# Side-chain replacements in a minibinder against bacterial carbonic anhydrase

The target is a bacterial carbonic anhydrase.

Target sequence: MPVLTRLAALGAPLAEESNGVPDLELSVVACMDARMDIYSILGIEVGDAHVIRNAGGVVTDDVIRSLAISQRELRTRVILLIHHTKCGMSALWEKEAEFLSEIEQDVGFRPEWALETFGDAETDVRQLVLRIRANPFVPHKTRVLGAIYDVDTKTLHWVR

Starting binder sequence: QNFDLSSYNLPVSLIQEVMAAFKPLGADGRRALYYLIFDSAARVLGMDDEEYNREERERERERQ

Backbone model:
């Protein structure tokens, strides 16, 4: 039984005192949409990745700040950027001016932050991957991939 | 909105099955598998291993 004994030893749990360093060296940027269960979609567990969520899964300045910390302090090396089908930010793109006017009517001025809406998810993912790769504060750029999650078929589609 | 899904799609159920099969190998095994999945996807998309190696060589020079 030496093979089974060796496999059992390999299966022994690593130390449970996690220091927040993701076991997969992975950072995920994804939409906050309630249909996106990131852990289930990616087959990952608590402690495996940093998971950064916002409206649309877009790369704002705060996402860049989070990725820089993730890579520089918490040793991640892989970035996965996920958009999804039927995204509310695509719908908002068609009525962005109306949305901003309603805010201005409610509070008296427009926000200074960009809505980051997009008309086409695949094009936006491609552009955001390039934005990450062009950013000097994110040091590890060779493993940055984008994907579209299809909410109906539950499939993940890589974007070049 | 129609993506060309025939060549590049990956069912979530398949991802889950493969990750579960590697669970007994612990975090090291899951990490190795995920790097394989990621690098395989990059290869299918035409991303060049030489580009990756070039960047790694440049970073090593910067550390010296």
């Amino acid at each position: 039984m030496p093979v089974l004994t060796r496999l059992a030893a390999l299966g022994a749990p690593l130390a449970e005192e996690s220091n927040g360093v993701p076991d997969l060296e992975l950072s995920v940027v994804a939409c906050m949409d309630a249909r996106m269960d990131i852990y289930s979609i990616l087959g990952i567990e608590v402690g495996d990745a940093h998971v950064i969520r916002n409206a649309g899964g877009v790369v704002t300045d705060d996402v860049i700040r989070s990725l820089a910390i993730s890579q520089r302090e918490l040793r991640t090396r892989v970035i996965l950027l996920i958009h999804h089908t039927k995204c509310g930010m695509s719908a908002l793109w068609e009525k962005e001016a109306e949305f901003l006017s309603e805010i201005e009517q409610d509070v008296g001025f427009r926000p200074e932050w960009a809505l980051e809406t997009f008309g086409d998810a695949e094009t936006d993912v491609r552009q955001l991957v390039l934005r990450i790769r062009a950013n000097p504060f994110v040091p590890h750029k060779t493993r940055v991939l984008g994907a579209i999650y299809d909410v109906d078929t539950k499939t993940l589609h890589w974007v070049r | 909105q129609n993506f060309d899904l025939s060549s590049y799609n990956l069912p979530v159920s398949l991802i889950q099955e493969v990750m579960a099969a590697f669970k007994p190998l612990g975090a090291d095994g899951r990490r190795a598998l995920y790097y394989l999945i990621f690098d395989s996807a990059a290869r299918v998309l035409g991303m060049d291993d030489e580009e990756y190696n070039r960047e790694e060589r440049e970073r090593e020079r910067e550390r010296q």

All structures, and all gains, losses and ties in binding, are computed rather than measured.

## Candidate 1

The first replacement is Y to F at position 8, where the binder's loop tyrosine grazes target L156, H157 and W158. The variant is predicted to preserve affinity, and the starting binder remains the parent sequence. F8 rests against target W158 and forms a backbone hydrogen bond with it, suggesting that the hydroxyl is dispensable.

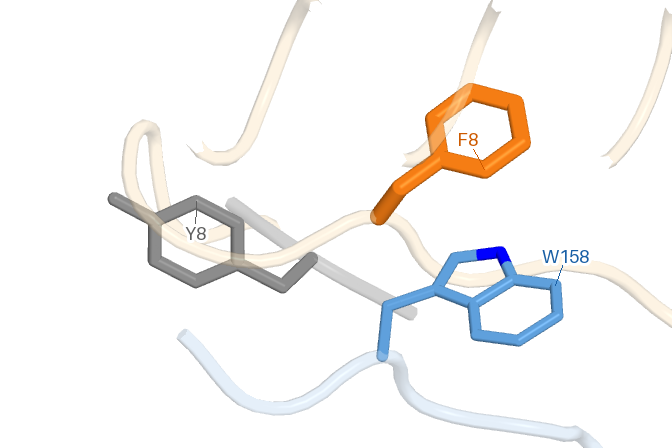
Y to F at position 8, with the old side chain gray, the new one orange and target W158 blue. Each close-up shows one of several predicted models, with close polar atoms joined by dashes; the discussion ignores those that don't recur across predictions.

## Candidate 2

F to W at position 3 accompanies P to W at position 11. Binder F3 has no stable partner, while P11 brushes target K154 and T155. Should both be adopted, the target is expected to be held about equally tightly, so the parent sequence stands. Neither tryptophan settles against the target, which may explain why their bulk adds nothing.

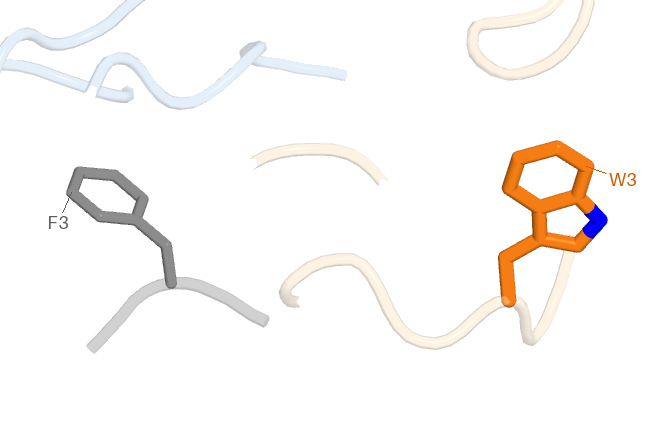
F to W at position 3, with the old binder overlaid on the new pose and no target residue nearby.

## Candidate 3

The binder's first helix receives I to G at position 15 and K to E at position 23. The isoleucine contacts target L42 and L156, and the lysine pairs with target E45. Once both are made, the modelled grip loosens, and neither is kept. No reliable pose emerges, so lost hydrophobic packing and charge repulsion are only possible causes.

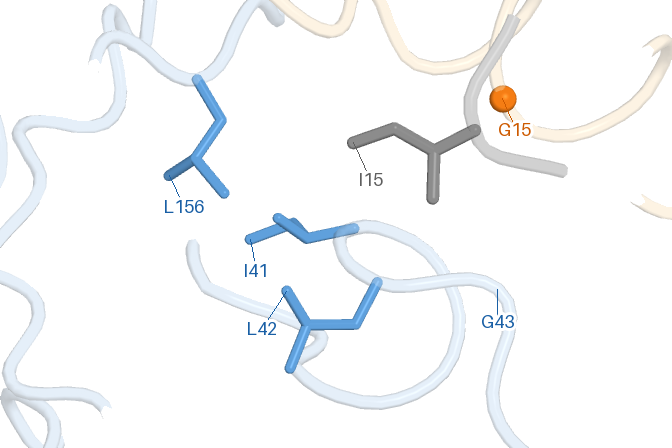
I to G at position 15, with target I41, L42, G43 and L156.

## Candidate 4

Y to E at position 8 again replaces the tyrosine that skims target L156, H157 and W158. This replacement is predicted to favor binding and enters the parent sequence. E8 forms a backbone hydrogen bond with target W158. Phenylalanine does so without benefit, so the advantage may lie in placing negative charge near target R160.

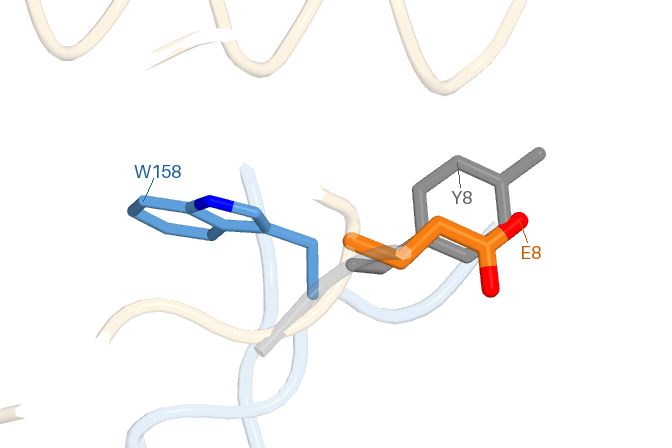
Y to E at position 8, beside target W158.

## Candidate 5

M to I at position 19 comes with R to F at position 63. In the binder's first helix, M19 lies against target G43; in its third, R63 lacks a steady partner. With both applied, predicted binding is reduced, and they are dropped. I19 only grazes target L42 and G43, and F63 target R75. Branched isoleucine may lack methionine's reach, although neither replacement is tested alone.

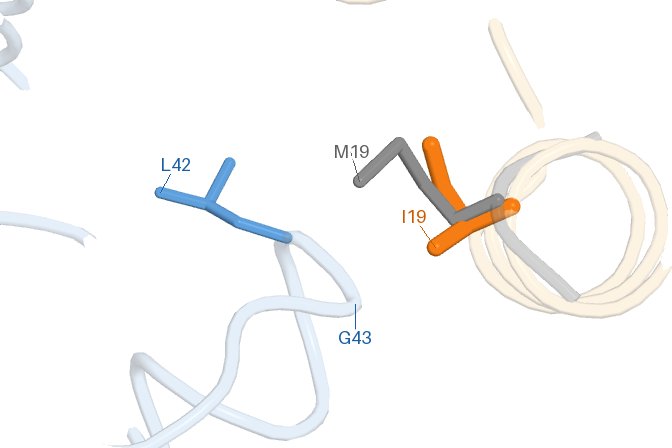
M to I at position 19, near target L42 and G43, with the old binder overlaid on the new pose.

## Candidate 6

R to H at position 30 alters a second-helix arginine that forms salt bridges with target D23, E45 and D48. The variant is computed to lower affinity and is set aside. H30 offers only a hydrogen bond to target D48. Shorter and mostly uncharged, histidine probably suits this acidic patch poorly.

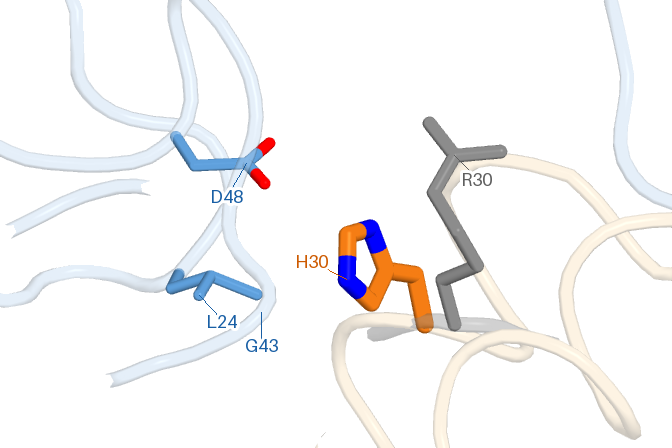
R to H at position 30, near target L24, G43 and D48, with the old binder overlaid on the new pose.

## Candidate 7

L to S at position 10 joins Y to H at position 52. The leucine, in the binder's strand, pairs its backbone with target L156, while the third-helix tyrosine has no lasting contact. Should both be adopted, a weaker hold is predicted, so neither is retained. S10 keeps the pairing and hydrogen-bonds to target W158, and H52 brushes target T142. These contacts do not explain the decline, though binder F38 loses touch with target L80.

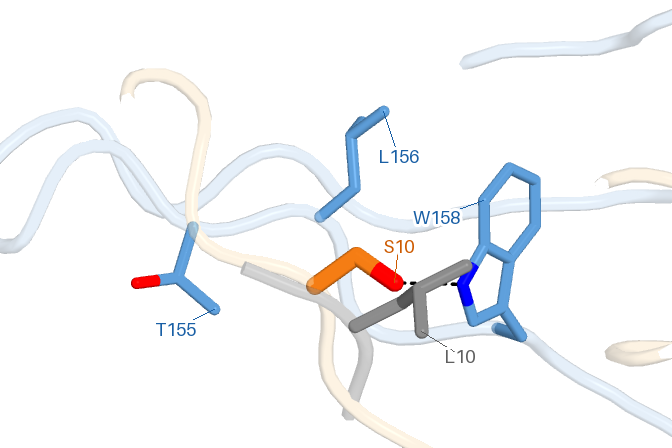
L to S at position 10, with target T155, L156 and W158.

## Candidate 8

L to I at position 10 changes only the leucine paired with target L156. Once it is made, the binder is expected to grip about as tightly as the parent sequence, which stays. I10 preserves the backbone bond and leans on target W158, so a similarly sized hydrophobic residue appears tolerated.

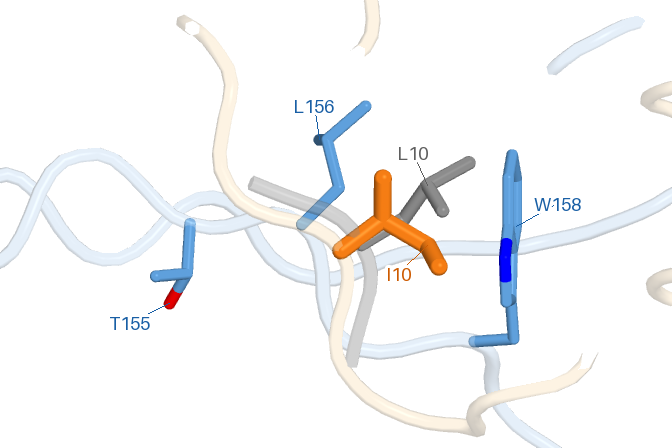
L to I at position 10, with target T155, L156 and W158.

## Candidate 9

E to D at position 55 shortens a third-helix residue that has no steady contact in the parent sequence. The replacement has a neutral influence on predicted binding and is not kept. D55 forms salt bridges with target R77 and R143 and touches T142. The cost of stripping water from these charges may offset their attraction.

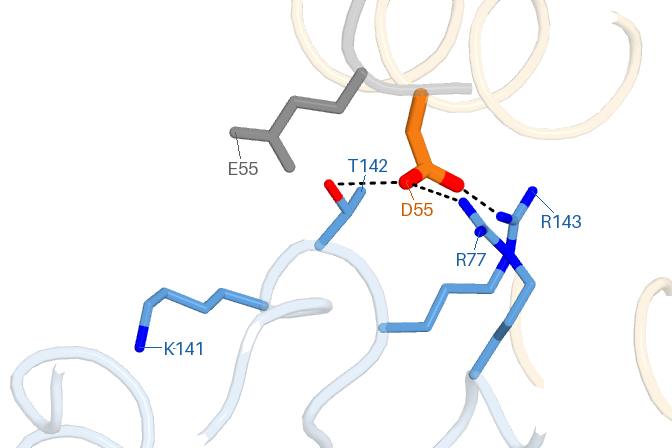
E to D at position 55, with target R77, K141, T142 and R143.

## Candidate 10

N to T at position 9 is combined with D to S at position 39. The strand asparagine hydrogen-bonds to target H157, and the second-helix aspartate pairs with target R143. With both applied, modelled binding is enhanced, giving a new parent sequence. T9 keeps the hydrogen bond and adds contact with target T155, whereas S39 gives up the salt bridge. Threonine's preference for strands may help, but the two contributions cannot be separated.

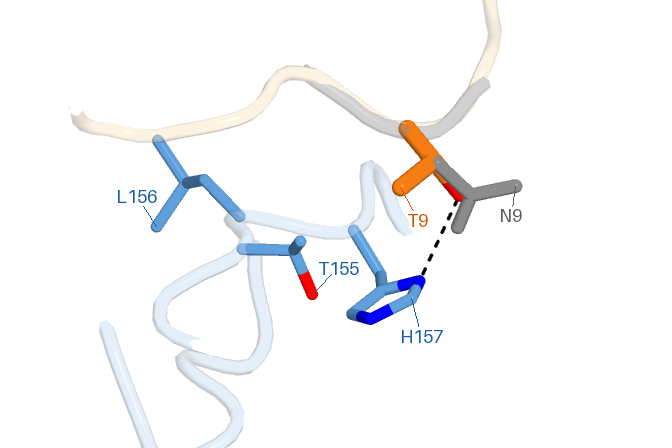
N to T at position 9, with target T155, L156 and H157.

## Candidate 11

R to K at position 30 accompanies S to F at position 39. The arginine engages target D23, E45 and D48, while the serine scarcely reaches target R143. The variant is predicted to lower affinity sharply and is discarded. K30 bridges to target E45 and D48 but misses D23, and F39 only skims target R143. Losing arginine's broad charged group, adding a poorly packed ring, or both could be responsible.

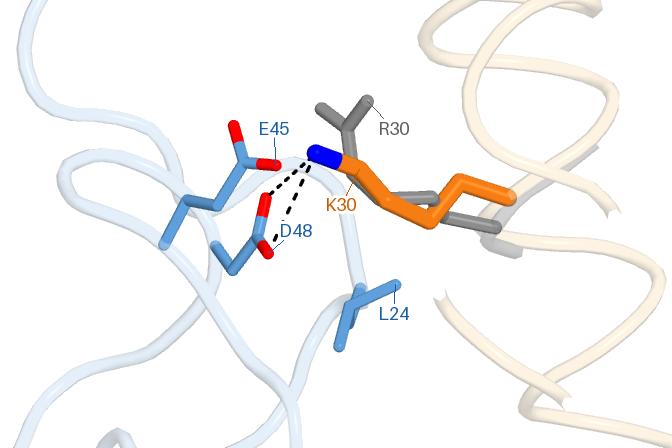
R to K at position 30, near target L24, E45 and D48, with the old binder overlaid on the new pose.

## Candidate 12

L to W at position 10 comes with F to Y at position 38. The leucine contacts target L156 and W158, and the second-helix phenylalanine nestles among target L26, V78, R143, L145 and W158. Should both be adopted, the target is expected to be held more weakly, so the parent sequence stands. W10 keeps leucine's contacts. Y38 hydrogen-bonds to the backbone of target L24 but packs against only L26 and V78. A hydroxyl may fit this largely nonpolar pocket badly, though tryptophan's bulk could also matter.

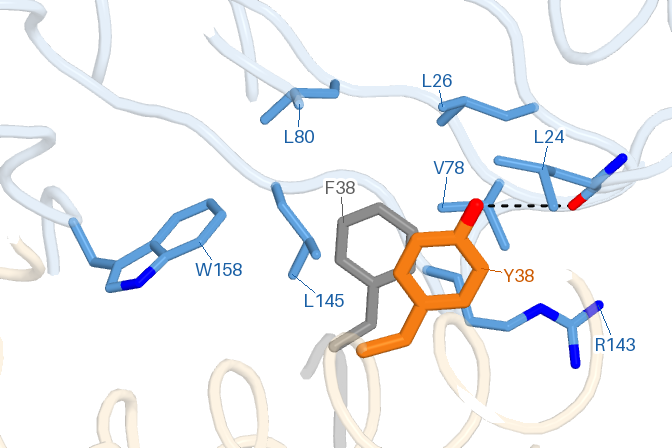
F to Y at position 38, with target L24, L26, V78, L80, R143, L145 and W158.

## Candidate 13

E to Q at position 8 joins A to M at position 41, in the second helix. Both old residues contact target W158, and the glutamate now forms a salt bridge with target R160. Once both are made, the computed grip is looser, and they are dropped. Q8 and M41 still contact target W158, but the salt bridge disappears, and binder L10 and F38 lose their packing against that tryptophan. Lost charge and crowding are both plausible causes.

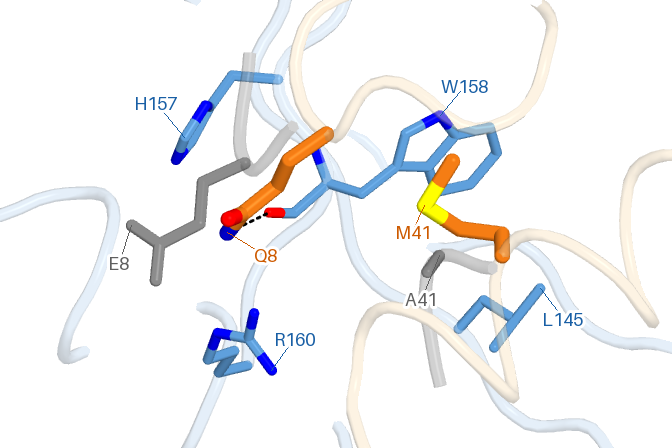
E to Q at position 8 and A to M at position 41, with target L145, H157, W158 and R160.

## Candidate 14

L to E at position 10 replaces the leucine that pairs with target L156 and rests on W158. The replacement is predicted to disfavor binding strongly and is not retained. The binder cannot be placed with confidence, so its new contacts are unknown. A charge is probably costly where nonpolar leucine and isoleucine sit comfortably.

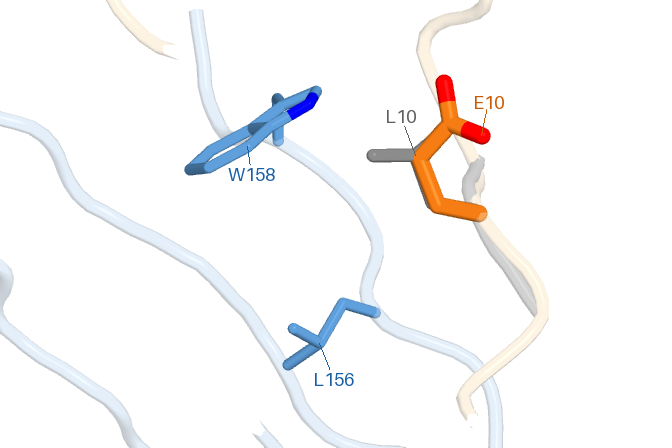
L to E at position 10, with target L156 and W158.

## Candidate 15

L to G at position 33 removes a second-helix side chain with no persistent target contact. With it applied, predicted binding is enhanced, and it enters the parent sequence. G33 also has no stable partner. Elsewhere, binder I15 gains packing against target L156, while binder F38 and L45 lose contacts. These shifts offer no clear explanation.

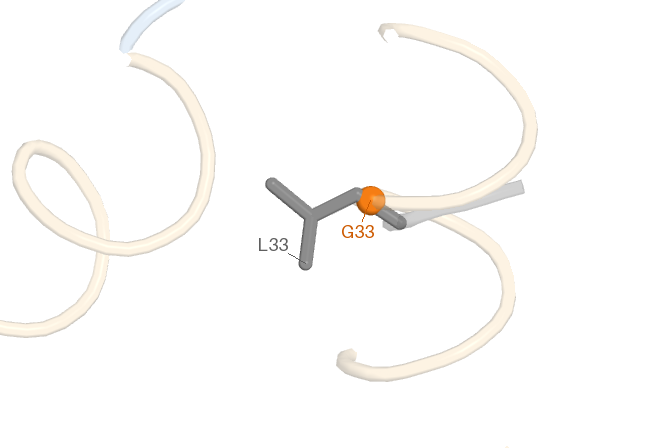
L to G at position 33, with no target residue close enough to draw.

## Candidate 16

Y to I at position 34 accompanies S to D at position 39. The second-helix tyrosine lies against target L24, L42 and I44 and hydrogen-bonds to the L42 backbone; the serine has no steady partner. The variant is computed to enhance affinity, and both replacements are kept. I34 touches only target L24, D39 restores the salt bridge to target R143, and binder F38 gains contact with target L80 and W158. The restored charge, a better-seated phenylalanine or both may account for the gain.

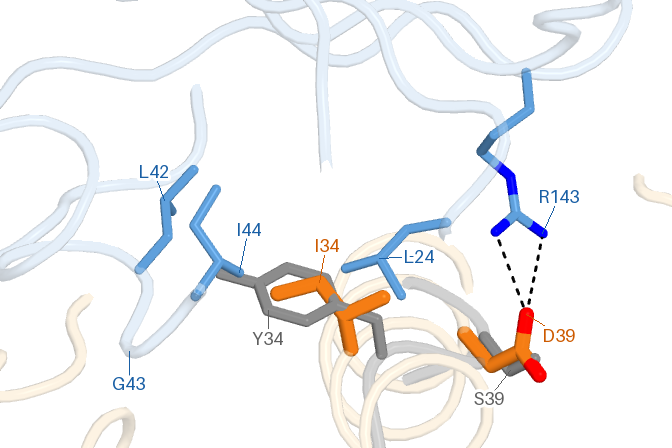
Y to I at position 34 and S to D at position 39, with target L24, L42, G43, I44 and R143.

## What the predictions favor

Candidate 16 is the best design overall, with far stronger predicted binding than the start, from which it differs by carrying E8, T9, G33 and I34.

Final binder sequence: QNFDLSSETLPVSLIQEVMAAFKPLGADGRRAGIYLIFDSAARVLGMDDEEYNREERERERERQ

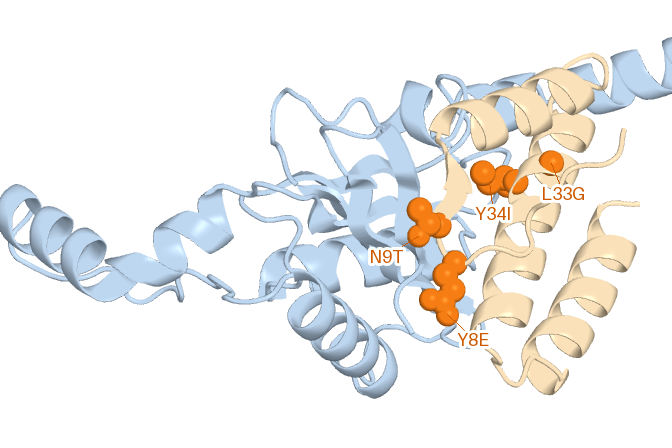
The final complex, with the target pale blue, the binder pale orange and side chains that differ from the start as orange spheres.

The predictions favor a binder loop and strand paired along target K154 to W158, with glutamate at position 8 and a medium-sized hydrophobic residue at 10. In the binder's first helix, they favor keeping nonpolar I15 and M19 against target L42 and G43, and positive K23 opposite target E45.

In the second helix, they favor arginine at 30 for the target's acidic patch, phenylalanine at 38 for its nonpolar pocket, and a small residue at 41. Binder T9, I34 and D39 belong to the best combination, while the benefit of G33 remains unexplained. Only positions 8, 10, 30 and 33 among these are tested singly, so the other preferences are tentative.

The predictions argue against an acidic residue at binder position 10 and against weakening the charge network at 30. They give no reward for extra aromatic bulk at 3 and 11 or for added salt bridges at 55.